Variants of an antibody Fv against a DUF1484 family protein

Target, a DUF1484 family protein: MLQANDIQHRFHLLEQAIGQASQACSAERSVPGELRDSIRRLDLHSDTAKEVLLSQDQPRIHKLMHDMERLSERARQVCINVPHLSAHMRGAVSYMHGQLMELKRDLRINN

Starting design, numbered sequentially along each chain: VH: EVQLVQSGAEVKKPGASVKVSCKASGYTFTMGSMHWVRQAPGQGLEWIGGIITKYGDTYYRRKFQGRVTMTADTSTSTVYMELSSLRSEDTAVYYCARLPDYYLKSGGTSGYWGQGTLVTVSS VL: DVQVTQSPSSLSASVGDRVTITCRSSQSLLSDLETNALSWYLHKPGKAPQLLIYDASNRASGVPDRFSGSGSGTDFTLTISSLQPEDFATYYCLQGVQPPLTFGQGTKVEIK

Co-folded model of the target and the binder:
């Protein structure tokens, strides 16, 4: 139950985190396809998110957040299971996942 | 309001190429994919291919592979489809359309079509 | 590639009739995000196709309540509960689970 301006600010932080993860992915010499695709899918979902979040359509908001959480968790699992990924890549994914969890909490969405 | 505005009708000879444009407005252009679909006289709808506008990734139906090129210009919010080595059976109305996105796996952003571009290939 | 097949290829009906059209895919259309990537379109000569149903069962904006979609996995149905004069058209399903995207062959609904 944050005001619309607070939600937009928190979403902007998530967009920046996704952008940093995308940059880290591009800089990594050998990125697993599952990680690259998860980050690209997160980025594309975030492009739709502004309209969805402002719509106040709770089913759409819940679906969006659930889908983004699944994709973020996949990226996190790849970082755990692939030992040669750089600390930079791992850090960018961890930070992104944290920002998504903060937004989910601020929207008061629970599984 | 989402709008997809296509370039005008074209008349071509066999062996030539055609480049059809599709200018998008009313939504974030880098959101998802743009697709090209055609309908020849008396035939059903045929998917030609699509492009993820933000990344430029393209996917083409096998029968068009090697003859079709799709590009996106984010500065003008325009997608192009170029079809080469035209044959008479390429005569059709060509549509750009927002269809289900490869990455979103959802039709929630789809359902917008251009007005269509008639391409006639005749001797 | 994923194949989709519609049934019937054509039908004749009267205004007020209940019409059902089926779409069957060669493999599941349930995506890794648990969405059935099947949509239904209406197409009239000289006009662009119109989206009716997306994600198997969601009615697109502005589409009348008489249109409904159902099904999951490989078997899907479009239902028109009471056919109206403007509903005489060709209907297509489209799978969007993976490229190449594939349309069904179409079902022509004609006035009896």
């Amino acid at each position: 139950m944050l005001q619309a301006n607070d939600i937009q600010h928190r979403f902007h932080l998530l967009e920046q985190a996704i952008g940093q993860a995308s940059q880290a992915c591009s800089a990594e010499r050998s990125v697993p396809g599952e990680l690259r695709d998860s980050i690209r899918r997160l980025d594309l979902h975030s492009d739709t998110a502004k309209e969805v979040l402002l719509s106040q359509d709770q089913p759409r908001i819940h679906k969006l957040m659930h889908d983004m959480e699944r994709l973020s968790e996949r990226a996190r699992q790849v970082c755990i299971n692939v030992p040669h990924l750089s600390a930079h890549m791992r850090g960018a994914v961890s930070y992104m996942h944290g920002q998504l969890m903060e937004l989910k909490r601020d929207l008061r969405i629970n599984n | 309001e989402v709008q997809l505005v296509q370039s005008g009708a074209e008349v071509k000879k066999p062996g030539a190429s055609v480049k059809v444009s599709c200018k998008a407005s009313g939504y974030t252009f880098t959101m998802g994919s743009m697709h090209w679909v055609r309908q020849a006289p008396g035939q059903g709808l045929e998917w030609i291919g699509g492009i993820i506008t933000k990344y430029g990734d393209t996917y083409y139906r096998r029968k068009f592979q090697g003859r079709v090129t799709m590009t996106a210009d984010t500065s003008t919010s325009t997608v192009y489809m170029e079809l080469s080595s035209l044959r008479s059976e390429d005569t059709a109305v060509y549509y750009c359309a927002r269809l289900p996105d490869y990455y979103l796996k959802s039709g929630g952003t789809s359902g917008y079509w251009g007005q269509g571009t008639l391409v006639t290939v005749s001797s | 590639d994923v194949q989709v097949t519609q049934s019937p290829s054509s039908l004749s009906a009267s205004v007020g009739d209940r019409v059902t059209i089926t779409c069957r895919s060669s493999q599941s259309l349930l995506s890794d995000l648990e969405t059935n990537a099947l949509s239904w379109y209406l197409h009239k000569p000289g006009k662009a196709p119109q989206l009716l149903i997306y994600d198997a069962s969601n009615r697109a904006s502005g589409v009348p309540d008489r249109f409904s979609g159902s099904g999951s996995g490989t078997d899907f149905t479009l239902t028109i509960s009471s056919l109206q004069p403007e509903d005489f058209a060709t209907y297509y399903c489209l799978q969007g689970v993976q490229p190449p995207l594939t349309f069904g062959q179409g079902t022509k609904v004609e006035i009896k």

The structures and outcomes described here were predicted by computation, and none was verified by experiment.

1. The first design changed VH Y to I at position 55 and VH D to Y at position 101, and predicted binding was much weaker than for the start. VH Y55 had rested against target R40 and L44 and hydrogen-bonded to target D43, whereas VH D101 had no consistent contact. Isoleucine lacks both ring and hydroxyl, a plausible cost, but the variant could not be placed reliably. The start remained the running best.

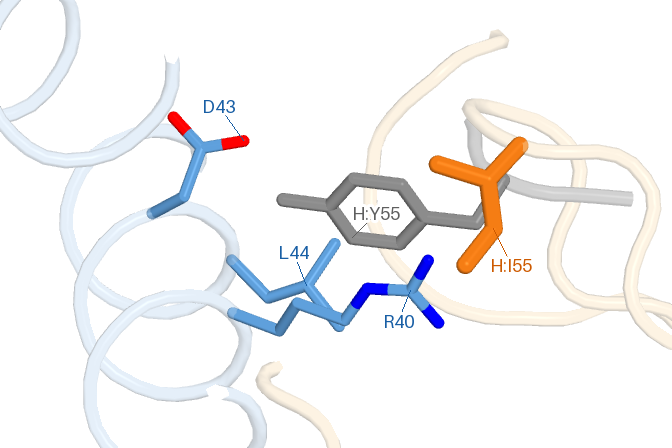
VH Y to I at position 55, overlaid on the earlier pose, with the old side chain gray, the new one orange, and target R40, D43 and L44 blue. Here and below, any dashes link polar atoms that lie close in one sampled model; the text goes by what most predictions agree on, which may be fewer bonds.

2. In VL, D to W at position 32 and L to W at position 33 were together predicted to be very harmful. VL D32 had formed salt bridges with target R41 and R74, and VL L33 had lain against target D67 and L71. No dependable binding geometry emerged, perhaps because the charge was lost and two bulky rings crowded the loop.

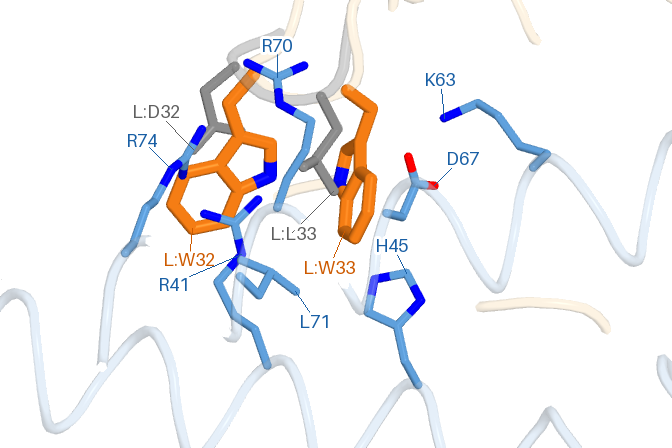
Tryptophans at VL positions 32 and 33, overlaid on the earlier pose near target R41, D67, L71 and R74.

3. VH Y to F at position 55, VH D to T at position 57 and VL L to I at position 33 gave far weaker predicted binding. The changes removed the hydroxyl that bonded to target D43 and the carboxylate that paired with target R40, and reshaped the side chain beside target L71. With the pose uncertain, any of these could have been responsible.

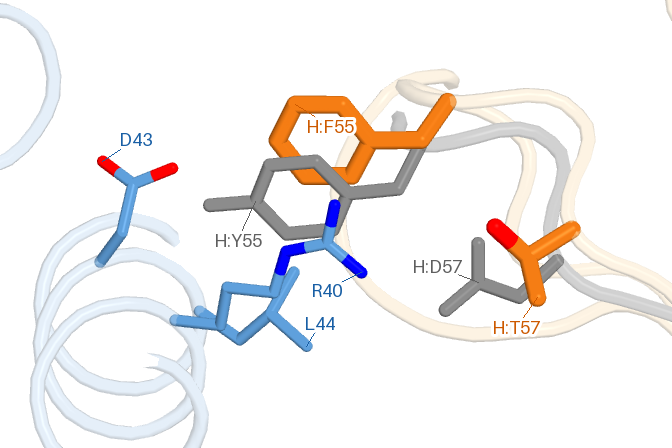
VH Y to F at position 55 and D to T at position 57, overlaid on the earlier pose beside target R40, D43 and L44.

4. With VH Y to D at position 103 and VL E to D at position 34, predicted binding fell sharply. VH Y103 had covered target R40, R41 and L44, a surface that a small, charged aspartate would probably fill poorly. VL E34 had formed a salt bridge with target R70. The new contacts could not be established, and the start was retained.

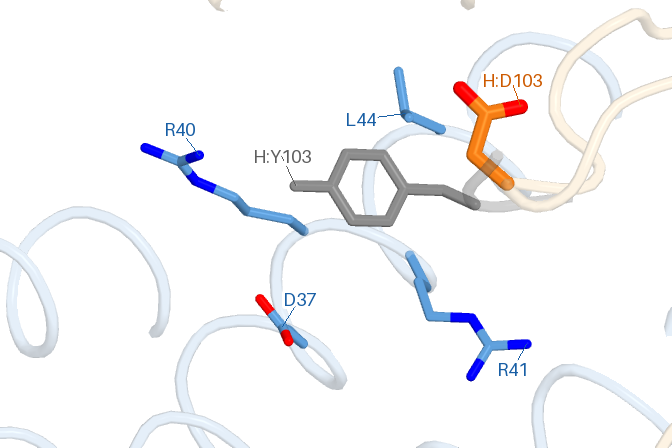
VH Y to D at position 103, overlaid on the earlier pose with target D37, R40, R41 and L44.

5. This design combined VH I to V at position 52, VH L to F at position 104 and VL L to G at position 33, and was predicted to bind much more weakly. VH I52 had grazed target L44, and VH L104 had contacted target L44 and H45. Glycine removed the VL side chain that met target D67 and L71 and may have loosened its loop, although no reliable pose was available to support this.

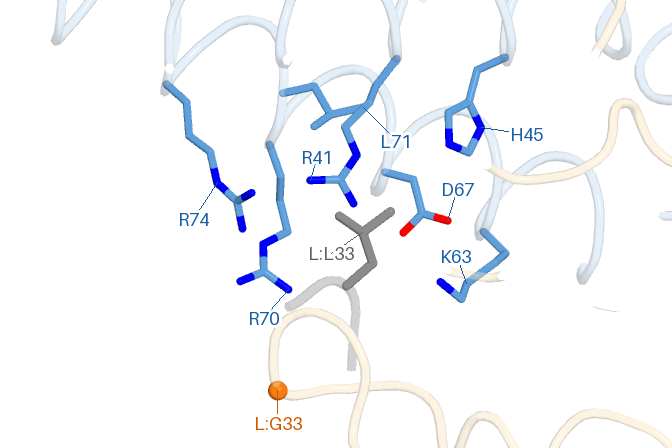
VL L to G at position 33, overlaid on the earlier pose near target K63, D67, R70 and L71.

6. VH M to S at position 31, VH K to Y at position 105 and VL E to T at position 34 made predicted binding stronger. VH S31 preserved the contacts with target D47 and T48. VH Y105 settled against target L44, where the lysine had only brushed target R41, so exchanging a positive charge near arginine for an aromatic surface may have helped. VH S106 gained a hydrogen bond to target D67. The design gave up the VL salt bridge to target R70 and the packing of VH Y103 against target R41, yet became the running best.

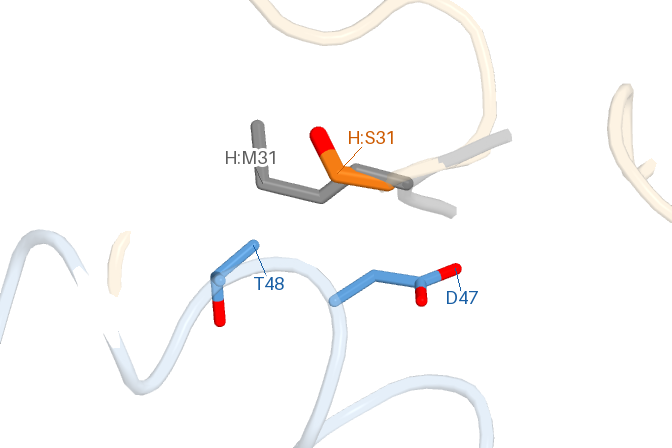
VH M to S at position 31, with target D47 and T48.

7. Three VL changes, D to Q at position 32, L to Q at position 33 and T to E at position 35, were predicted to be very harmful against the new running best. Glutamine could not reproduce the salt bridges of VL D32 to target R41 and R74, and was presumably a poor substitute for leucine beside target L71. VL T35 had hydrogen-bonded to target K63. The variant's placement was uncertain.

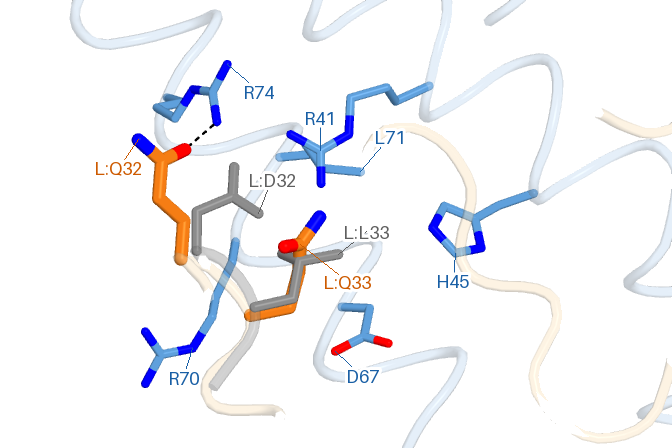
Glutamines at VL positions 32 and 33, with target R41, D67, R70, L71 and R74.

8. A single change, VH L to Y at position 104, weakened predicted binding and was not kept. The leucine's backbone had hydrogen-bonded to target R41, whereas the tyrosine merely skimmed target L44. VL D55 gained contact with target K63, but VL T35 lost its hydrogen bond to that residue and VL L33 lost contact with target R70. In this setting, the larger ring seemed to disturb the VL contacts.

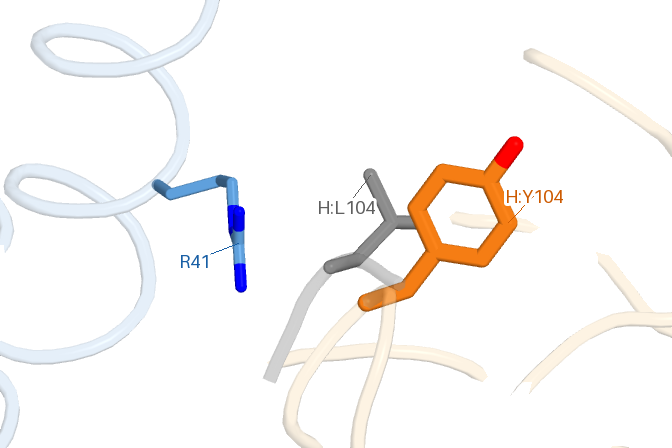
VH L to Y at position 104, with target R41.

9. In VH, G to H at position 32 and D to E at position 57 were predicted to be helpful. Glycine had made no lasting contact, but VH H32 reached target T48, while VH E57 maintained the salt bridge to target R40. VH R98 gained a salt bridge to target E51, VH Y103 regained its packing against target R41, and VH L104 took over from VH I52 against target L44. The broader interface may explain the gain, which could not be assigned to either change alone. Both were carried forward.

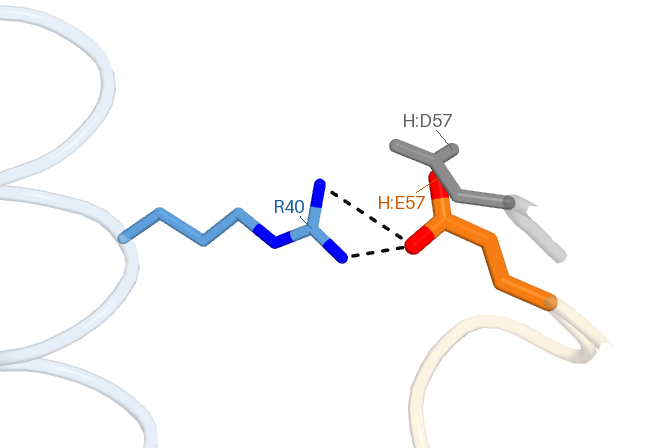
VH D to E at position 57, with target R40.

10. VH Y to K at position 103, VH L to V at position 104 and VL T to V at position 34 left predicted binding far weaker than for the running best. VH K103 retained a backbone hydrogen bond to target R41 but lost the ring's packing there and the bond to target D37. It also brought a positive charge near arginine, probably unfavorably. VH V104 still met target L44 but lacked the backbone bond to target H45. VL position 34 remained peripheral, while VL L33 lost its backbone bond to target K63.

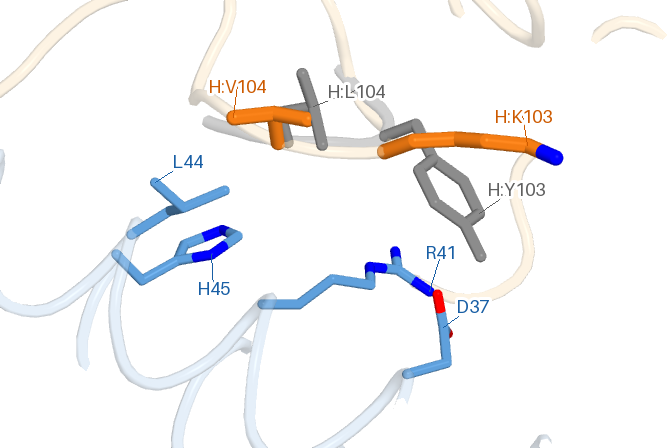
VH Y to K at position 103 and L to V at position 104, with target D37, R41, L44 and H45.

11. VH L to Y at position 104, now made in design 9, strengthened predicted binding and was carried forward. The tyrosine kept the contact with target L44, though not the backbone bond to target H45. VH S31 gained hydrogen bonds to target T48 and the backbone of target D47, and VH H32 traded contact with target T48 for a hydrogen bond to target E51. VH Y103 lost its bonds to target D37 and R41. Since the same change had been harmful in design 8, its value apparently depended on VH H32, VH E57 or both.

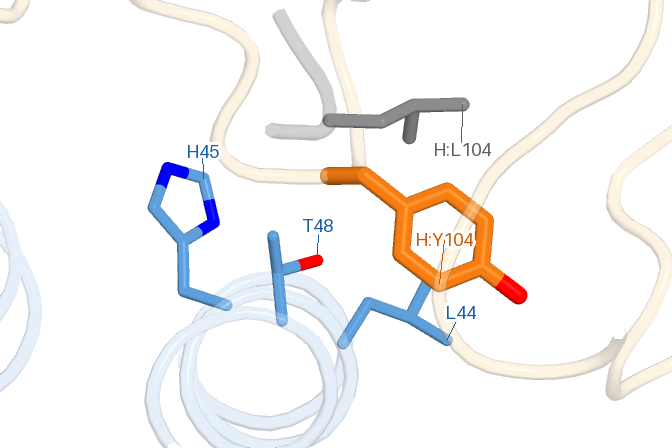
VH L to Y at position 104, with target L44, H45 and T48.

12. The VH changes H to Y at position 32, Y to F at position 55 and Y to W at position 102 were predicted to be very harmful. VH Y32 touched target T48 instead of bonding to target E51. VH F55 stayed against target R40 and L44 but could not bond to target D43. Of the tyrosine's contacts with target D37 and R41, VH W102 kept only a backbone bond to the latter. VH S31 also lost its hydrogen bonds. New packing by VH Y103 and Y104 evidently did not compensate, suggesting that these rings mattered partly for their polar groups.

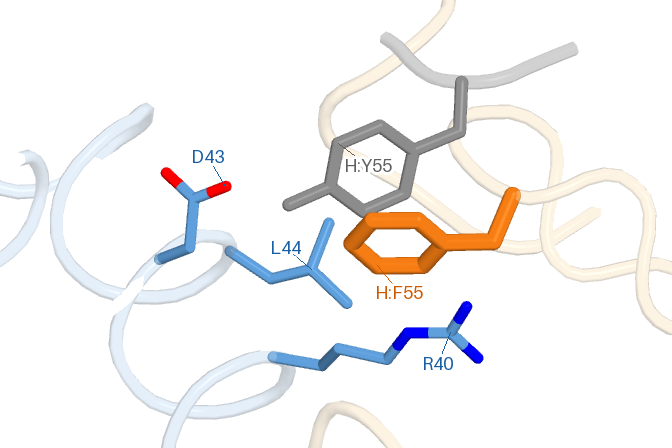
VH Y to F at position 55, with target R40, D43 and L44.

13. Changing VH Y to W at position 103 gave weaker predicted binding. The tyrosine had contacted target L44 and, through its backbone, target H45, whereas tryptophan engaged target R41. VH Y104 and Y105 picked up the vacated contacts, but VH Y102 lost its hold on target D37 and VH S31 its bond to target D47. The larger indole may have displaced its neighbors, and design 11 remained the running best.

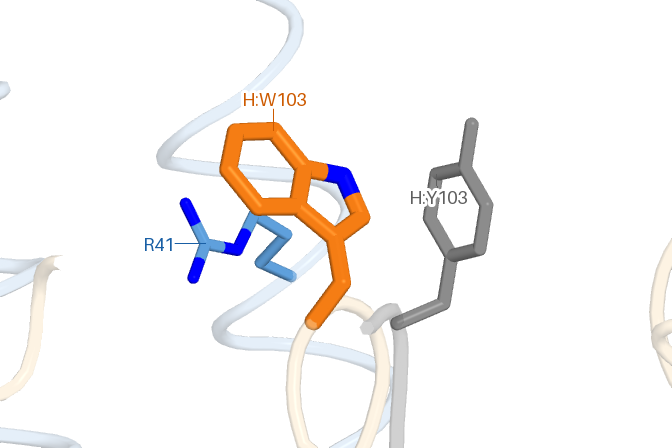
VH Y to W at position 103 beside target R41, with the earlier binder overlaid on the new pose.

14. With VH H to N at position 32, VH G to K at position 107 and VH G to E at position 108, predicted binding was much weaker. VH N32 lost the bond to target E51 and scarcely reached target T48. The backbone bond from VH G107 to target R60 gave way to a glancing lysine contact with target K63, and VH E108 found no stable partner. VH S31 and Y102 lost hydrogen bonds, although VH Y103 gained some. Charge repulsion or reduced loop flexibility may have contributed.

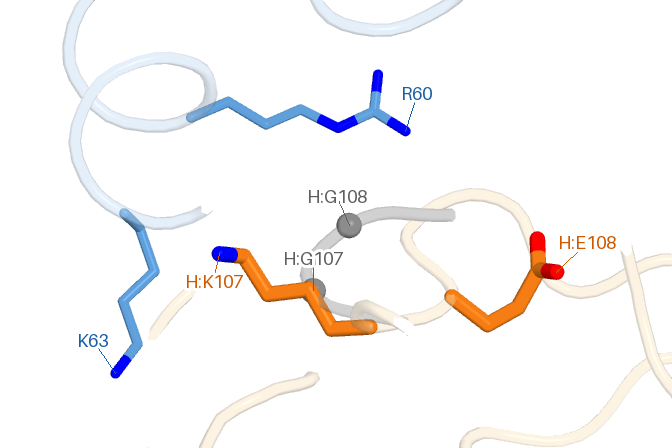
VH G to K at position 107 and G to E at position 108, with target R60 and K63.

Design 11 was the best overall, with a confidently modelled interface and far stronger predicted binding than the start. It carried VH S31, H32, E57, Y104 and Y105 together with VL T34.

Its sequence: VH: EVQLVQSGAEVKKPGASVKVSCKASGYTFTSHSMHWVRQAPGQGLEWIGGIITKYGETYYRRKFQGRVTMTADTSTSTVYMELSSLRSEDTAVYYCARLPDYYYYSGGTSGYWGQGTLVTVSS VL: DVQVTQSPSSLSASVGDRVTITCRSSQSLLSDLTTNALSWYLHKPGKAPQLLIYDASNRASGVPDRFSGSGSGTDFTLTISSLQPEDFATYYCLQGVQPPLTFGQGTKVEIK

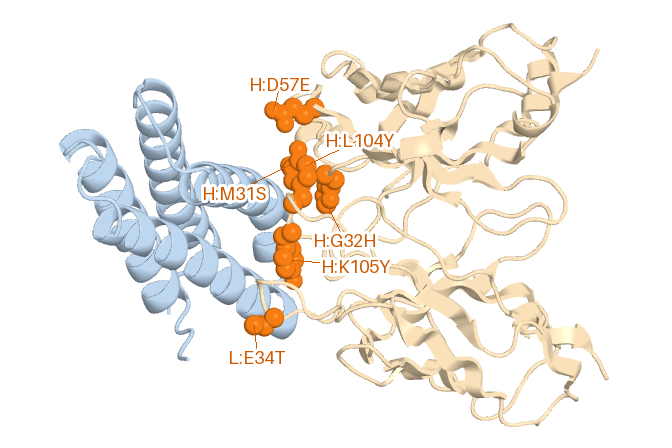
The final complex, with the target pale blue, the binder pale orange and side chains that differ from the start as orange spheres.

The predictions favored a binder that surrounded L44, on the target's helical face, with nonpolar and aromatic surface from VH I52, Y55, Y103 and Y104, while VH Y105 extended over target H45, T48, V52 and L64. Complementary charges bordered this patch: VH K54 for target D43 and D47, an acid at VH position 57 for target R40, and VL D32 for target R41 and R74. Polar rings at VH H32, Y55 and Y102 bonded to target E51, D43 and D37, respectively. The small polar residues VH S31 and VL T35 met target D47 and K63, and VL L33 lay against target L71.

The predictions disfavored replacing VH Y103, stripping the hydroxyl from VH Y55, altering VL D32 or L33, and putting charged residues at VH positions 107 and 108, although most of this evidence came from combined changes. Tyrosine at VH position 104 was favored only once VH H32 and E57 were present.